Designing a minibinder against an ArsR/SmtB family transcription factor

A proline near the start of a helix marked the binding site on this target, an ArsR/SmtB family transcription factor from Facklamia lactis. Around it lay a helical surface, flanked by strands bearing lysines and nonpolar side chains.

Target sequence: MNYEKLSDTLKSIADPNRLQIIELLSCGGLKACEILEFFNFSQPTLSYHMKVLCSEDLVHKSKEGRWIFYTLNEDKIAEIDSHLHQIFTKDKDHCLCDPIIKQRKKEKSND

Starting binder, 76 residues: GNALFYDFDEEIDAAYDSITPEELEAFRNGDETVVERKAREFLEAAGLSPSDYEEALKFVREILEVAVKFADEAAQ

Predicted structure:
Amino acid sequence: MNYEKLSDTLKSIADPNRLQIIELLSCGGLKACEILEFFNFSQPTLSYHMKVLCSEDLVHKSKEGRWIFYTLNEDKIAEIDSHLHQIFTKDKDHCLCDPIIKQRKKEKSND
Amino acid sequence: GNALFYDFDEEIDAAYDSITPEELEAFRNGDETVVERKAREFLEAAGLSPSDYEEALKFVREILEVAVKFADEAAQ
């Protein structure tokens, strides 16, 4: 697991507006003008948020006529979910701290 | 809003990328020449006429305001 890369991706999500944008896009792709209807901010603010999300490959944009269309990268979202699950959940077979846990059990049994 | 700039996503991205720390600090301190320069650069990049200058000023000022806001948040 690349912790530095995961940290950068998590930083891009760690904003209330960006979390809400991701939730909106989970229902399907949206045009910029449709997203703006949910917020009190302007196109430059939305463009900044989308620049951040696109830079971490969480959102893809495409041009449809004169409009920008945004979609979630569902594969990237699933990858992040899997990595967070690994971090928060004890791996019964491959615990990162296994050497420490084995040493503690050995010391306790000798006592 | 500024609906007539919807087609210029690449130019908006370039505008954000072009802002130097020195320009951002100058804007924070009230230097309007940063806004004027960035507006002319935006018009040129977008292929827009000088008649759009006043709208470009408003739009670029908001871009700079957004950049200041998020630079301050990143420094926290």

All structures, and every gain, loss or tie described here, were computed rather than measured. The binder met the target through its N-terminal loop and its first and fourth helices, and each replacement was made on the best design so far.

The first design carried Ile63Phe in the binder's fourth helix, where isoleucine rested against the target's Pro44. It was predicted to be a weaker hit than the starting binder and was dropped. Phenylalanine still touched Pro44, and binder Asp9 gained a hydrogen bond to target Tyr70, so the contacts did not explain the decline.

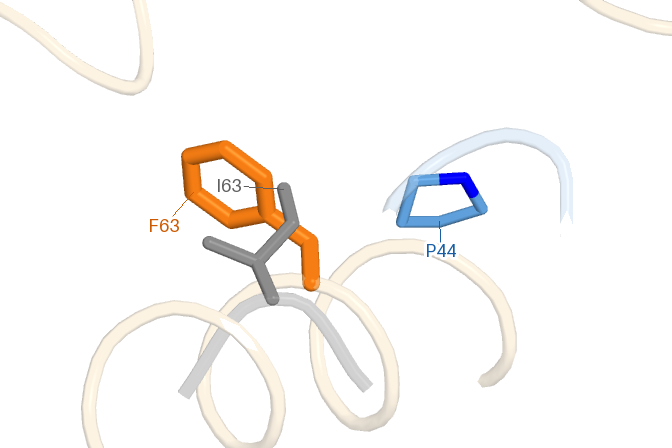
Ile63Phe beside target Pro44, with the old side chain in gray, the new one in orange and the target in blue. In every panel, a dashed line is a polar contact in that particular model; a bond that most other predictions lack is treated as absent in the text.

Phe59Leu, in the same helix, replaced a ring that lay against target Gln43 and Pro44. In the prediction, this design bound about as strongly as the starting binder, which stayed in place. Leucine reached only Pro44, and binder Asp9 lost its salt bridge to target Lys61. The tie suggested that an aromatic ring was not essential here.

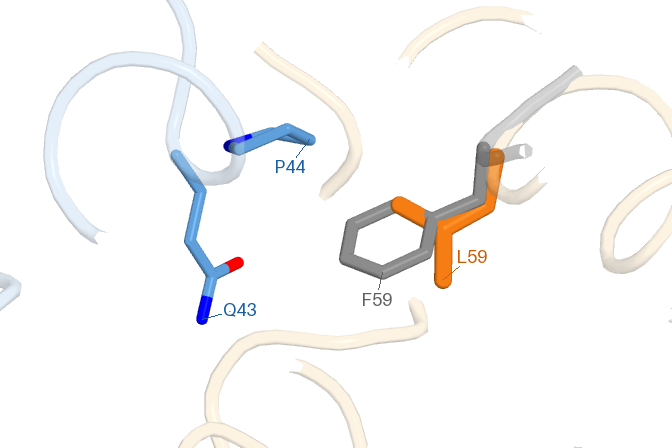
Phe59Leu with target Gln43 and Pro44.

Asp9Pro changed a residue early in the binder's first helix that touched target Ile68 and formed a salt bridge with Lys61. Set against the starting binder, it showed inferior predicted binding and was discarded. Proline kept only the Ile68 contact, and binder Phe5 lost its backbone hydrogen bond to target Gln43. The replacement probably gave up a charge pair without offering anything in return.

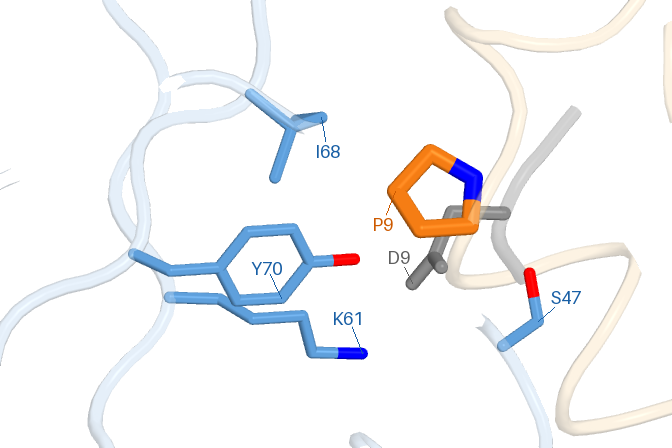
Asp9Pro among target Ser47, Lys61, Ile68 and Tyr70.

Glu62Met replaced a fourth-helix glutamate that hydrogen-bonded to target Ser42 and leaned on Pro44. With this replacement, recognition of the target was expected to deteriorate, so the starting binder remained the best design so far. Methionine could not be placed with confidence. Its inability to reproduce the carboxylate's hydrogen bond was a plausible but uncertain cause.

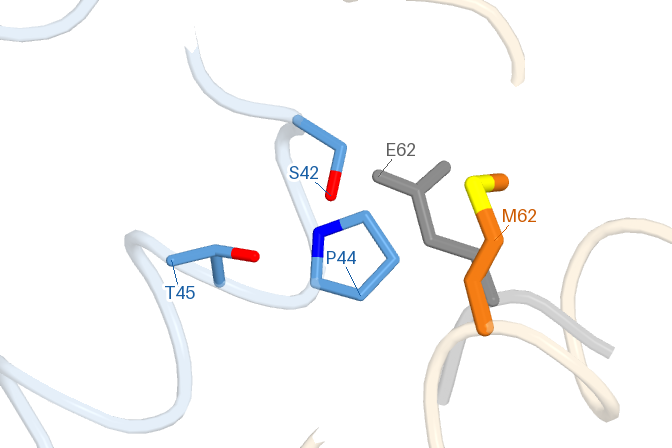
Glu62Met near target Ser42, Pro44 and Thr45.

Asp9Phe returned to the binder aspartate that paired with target Lys61 and touched Ile68. The design was a stronger predicted hit than the starting binder and became the best design so far. The binder shifted, and the ring settled among target Ala32, Leu36, Gln43, Leu46 and Ile68. In the binder's loop, Tyr6 took over from Phe5 in making a backbone hydrogen bond to target Gln43, and Asp7 gained one to target Arg66. Filling this largely nonpolar pocket probably outweighed the lost salt bridge.

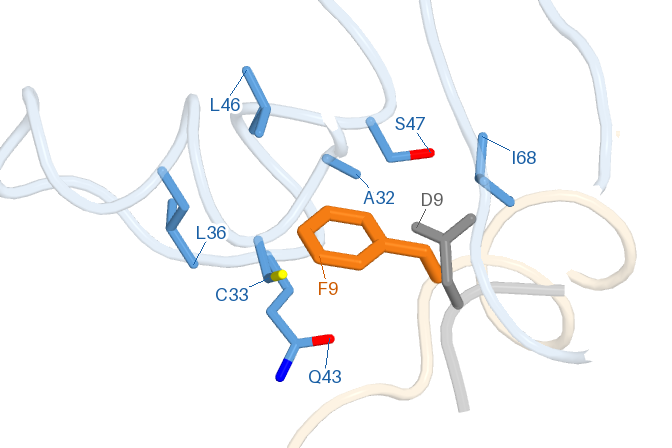
Asp9Phe, with the old binder laid onto the new pose, among target Ala32, Leu36, Gln43, Leu46 and Ile68.

With Phe9 in place, Asp7Trp altered the loop residue that touched target Trp67 and made the backbone hydrogen bond to Arg66. The design was modelled as binding less strongly than the best design so far and was not kept. Tryptophan lay against Arg66 without that bond, and binder Tyr6 and Phe8 lost their backbone bonds to target Gln43. The bulky indole may have pushed the loop out of position.

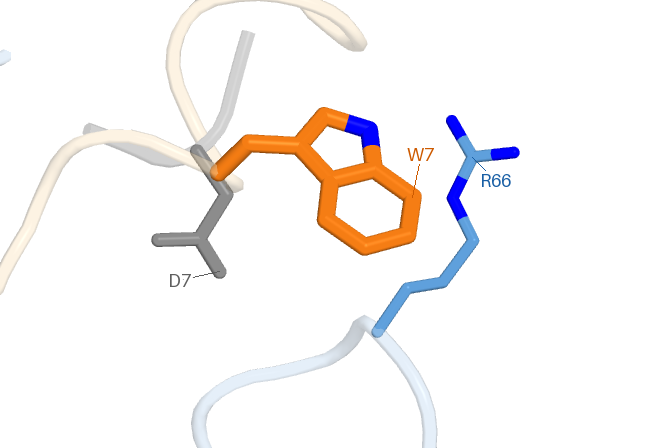
Asp7Trp beside target Arg66, with the old binder laid onto the new pose.

Tyr16Ile replaced a first-helix tyrosine that contacted target Pro44, Tyr48 and Lys51 and hydrogen-bonded to the Pro44 backbone. Compared with the best design so far, its computed binding was inferior, and tyrosine stayed. Isoleucine still met Pro44 and Tyr48, but the hydrogen bond and the Lys51 contact disappeared. A short nonpolar side chain apparently could not stand in for a long ring tipped with a hydroxyl.

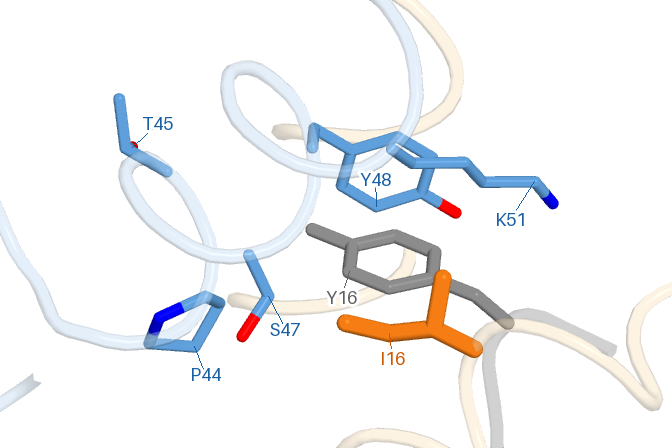
Tyr16Ile with target Pro44, Tyr48 and Lys51.

Phe9Tyr added a hydroxyl to the binder ring seated among target Ala32, Leu36, Gln43, Leu46 and Ile68. Recognition was predicted to worsen relative to the best design so far, and the replacement was dropped. Tyrosine no longer touched either leucine, and the binder's loop contacts rearranged. The nonpolar part of the pocket probably accommodated the hydroxyl poorly, since burying such a group without a partner is costly.

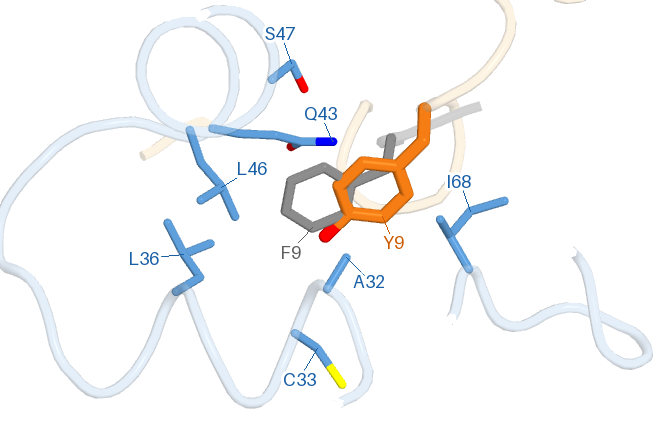
Phe9Tyr among target Ala32, Leu36, Gln43, Leu46 and Ile68.

Tyr6Glu changed a binder loop residue whose contact was a backbone hydrogen bond to target Gln43. It gave a weaker predicted hit than the best design so far and was set aside. Glutamate preserved that bond, but binder Asp7 lost its hold on target Arg66 and Trp67, and binder Phe8 its bond to Gln43. The cost seemed to come indirectly, through the neighbouring loop residues.

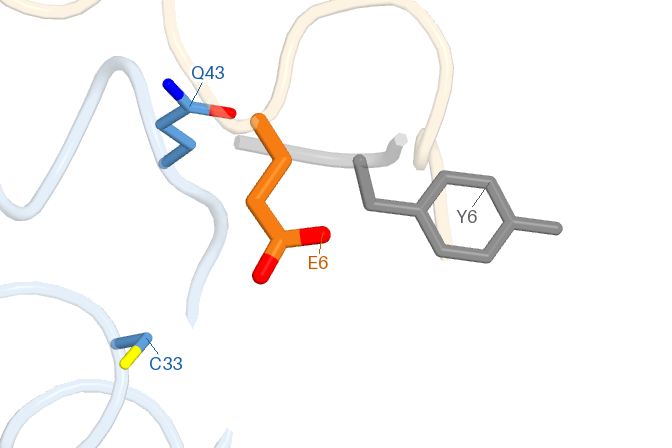
Tyr6Glu near target Cys33 and Gln43.

Asp13Ser removed a first-helix carboxylate that formed a salt bridge with target Lys61 and a hydrogen bond with Ser47. By computation, this design bound less strongly than the best design so far, so aspartate was retained. Serine made neither interaction and only grazed target Lys51. It was probably too short, as well as lacking the charge to pair with Lys61.

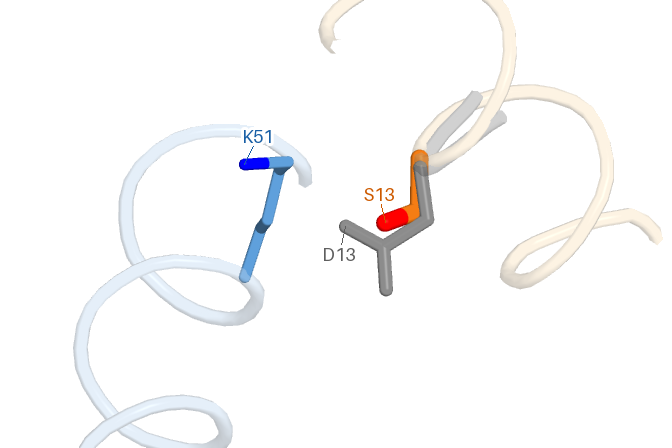
Asp13Ser beside target Lys51, with the old binder laid onto the new pose.

Glu10Gln put an amide in place of a first-helix carboxylate that was salt-bridged to target Lys63. Set against the best design so far, its predicted binding was superior, and Gln10 was carried forward with Phe9. Glutamine lay against target Lys63, Arg66 and Ile68 and hydrogen-bonded to the backbone of Gly65, Arg66 and Trp67. An amide can donate hydrogen bonds as well as accept them, which likely suited this stretch of backbone better than a carboxylate did.

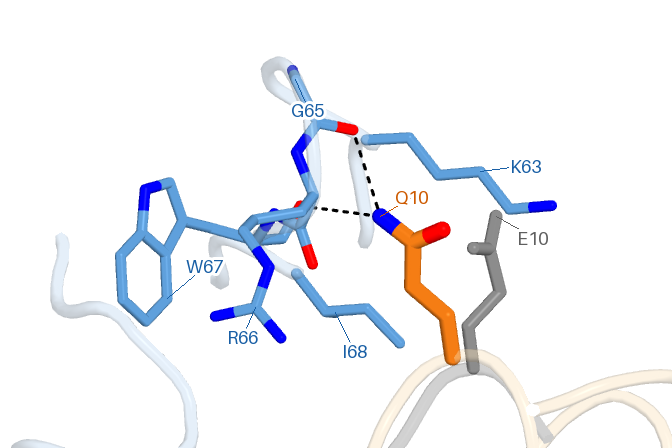
Glu10Gln with target Lys63, Gly65, Arg66, Trp67 and Ile68.

Tyr16Leu revisited the binder tyrosine, which now touched target Pro44, Ser47, Tyr48 and Lys51 and still bonded to the Pro44 backbone. Recognition was expected to fall far below that of the best design so far, and the design was discarded. Leucine reached only Pro44 and Ser47, with no hydrogen bond, while binder Phe9 lost contact with target Leu46. As with isoleucine, hydrophobicity alone seemed unable to replace tyrosine's ring and hydroxyl.

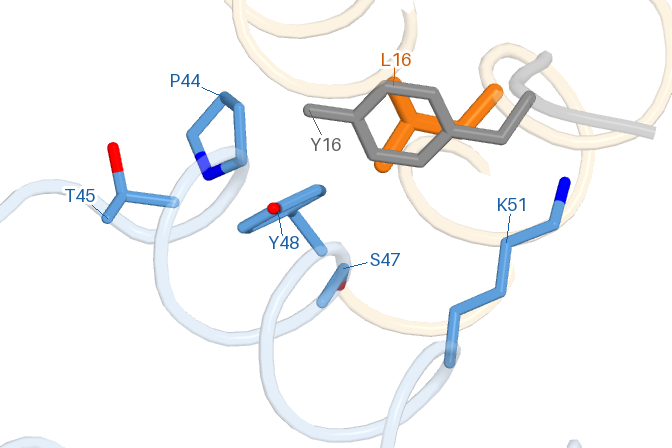
Tyr16Leu with target Pro44, Ser47, Tyr48 and Lys51.

Asp13Trp replaced the binder aspartate that paired with target Lys61 and by now also touched Ile68. The result was a far weaker predicted hit than the best design so far and was not kept. Tryptophan spread across target Met50, Lys51, Cys54 and Lys61, but the salt bridge vanished and binder Phe9 drew away from target Cys33 and Leu36. Together with the serine result, this pointed to a need for negative charge, with bulk perhaps also disturbing the nearby pocket.

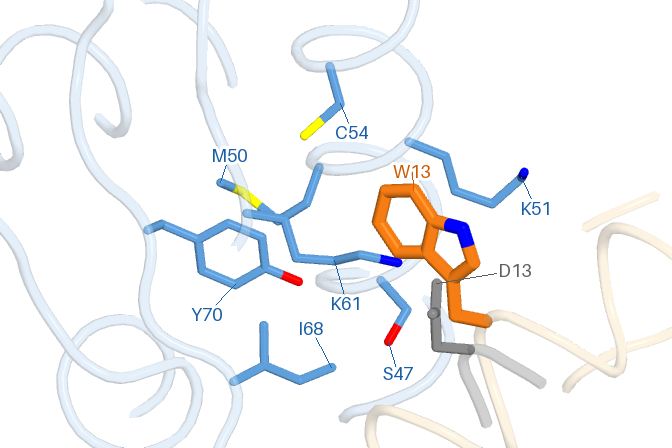
Asp13Trp among target Met50, Lys51, Cys54 and Lys61.

Phe9Ser exchanged the binder ring that contacted target Ala32, Cys33, Leu36, Gln43, Leu46 and Ile68 for a small polar side chain. Modelled binding was weaker than for the best design so far, and phenylalanine stayed. Serine hydrogen-bonded to Gln43 and touched Ile68, while binder Gln10 lost its bonds to the backbone of target Gly65 and Arg66. The new polar contact apparently did not make up for vacating the pocket.

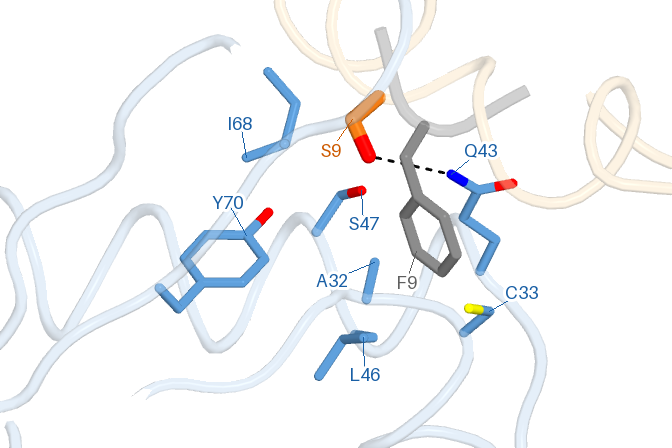
Phe9Ser among target Ala32, Cys33, Gln43, Leu46 and Ile68.

Asp17Glu lengthened a first-helix side chain that formed a salt bridge with target Lys51. Its predicted binding was about the same as that of the best design so far, and aspartate was kept. Glutamate found no stable partner on the target, while binder Asp13 regained its hydrogen bond to target Ser47. Either the Lys51 pairing contributed little or changes elsewhere offset its loss.

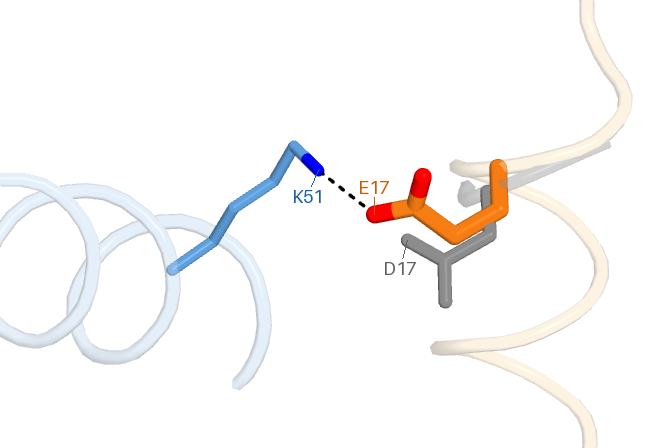
Asp17Glu beside target Lys51.

Asp7Gly removed the side chain from a binder loop residue that rested on target Trp67. With this replacement, recognition was predicted to improve, giving a new best design so far. Gly7 and Phe5 made backbone hydrogen bonds to target Gln43 in place of those from binder Tyr6 and Phe8, although Phe9 lost touch with target Leu36. Glycine's small size and flexibility may have let the loop fit more comfortably, consistent with the poorer result for tryptophan here.

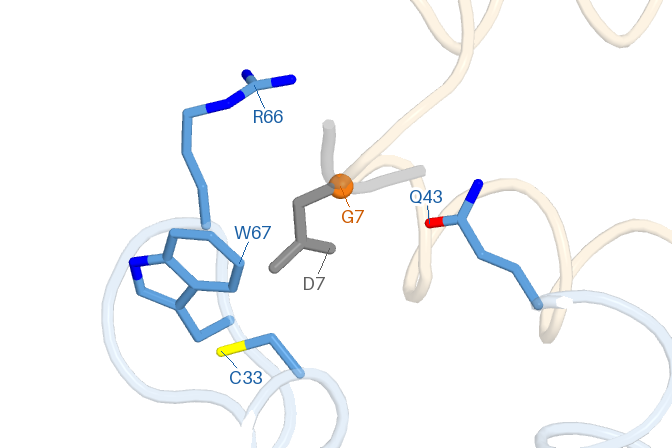
Asp7Gly with target Cys33, Gln43, Arg66 and Trp67.

The best design overall combined Asp7Gly, Asp9Phe and Glu10Gln. It was predicted to bind far better than the starting binder, and its interface was modelled with confidence.

Final sequence: GNALFYGFFQEIDAAYDSITPEELEAFRNGDETVVERKAREFLEAAGLSPSDYEEALKFVREILEVAVKFADEAAQ

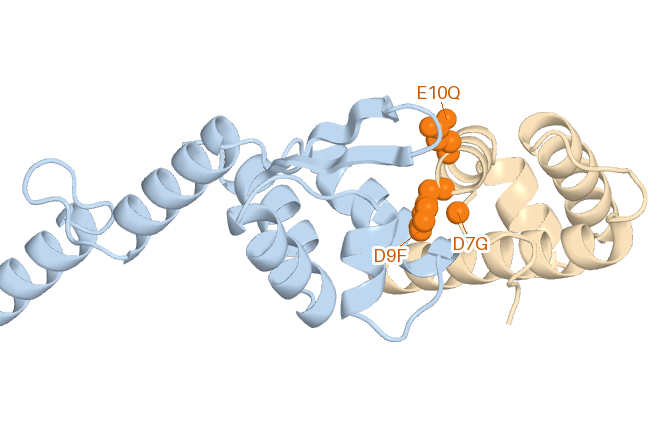
The whole final complex, with the target in pale blue, the binder in pale orange and the side chains that differ from the start as orange spheres.

Taken together, the predictions favored an interface anchored by the binder's first helix. They preferred phenylalanine at position 9 for the pocket around target Ala32, Cys33, Gln43 and Ile68, and a neutral amide at position 10 for the target backbone from Gly65 to Trp67. They also favored aspartate at position 13 opposite target Lys61, and tyrosine at position 16 to lie along target Tyr48 and Lys51 while bonding to the Pro44 backbone. In the binder's loop, glycine was preferred at position 7, with the backbone engaging target Gln43. In the fourth helix, Glu62 beside target Ser42 and Ile63 against Pro44 were worth keeping, though each faced only one alternative.

Binder positions 17 and 59 each tolerated a conservative replacement, while Val66 and Phe70, which covered target Tyr48, went untested. The predictions disfavored proline, serine or tyrosine at position 9, aliphatic side chains at 16, loss of the carboxylate at 13 or 62, glutamate at 6, and large aromatic rings at 7, 13 or 63.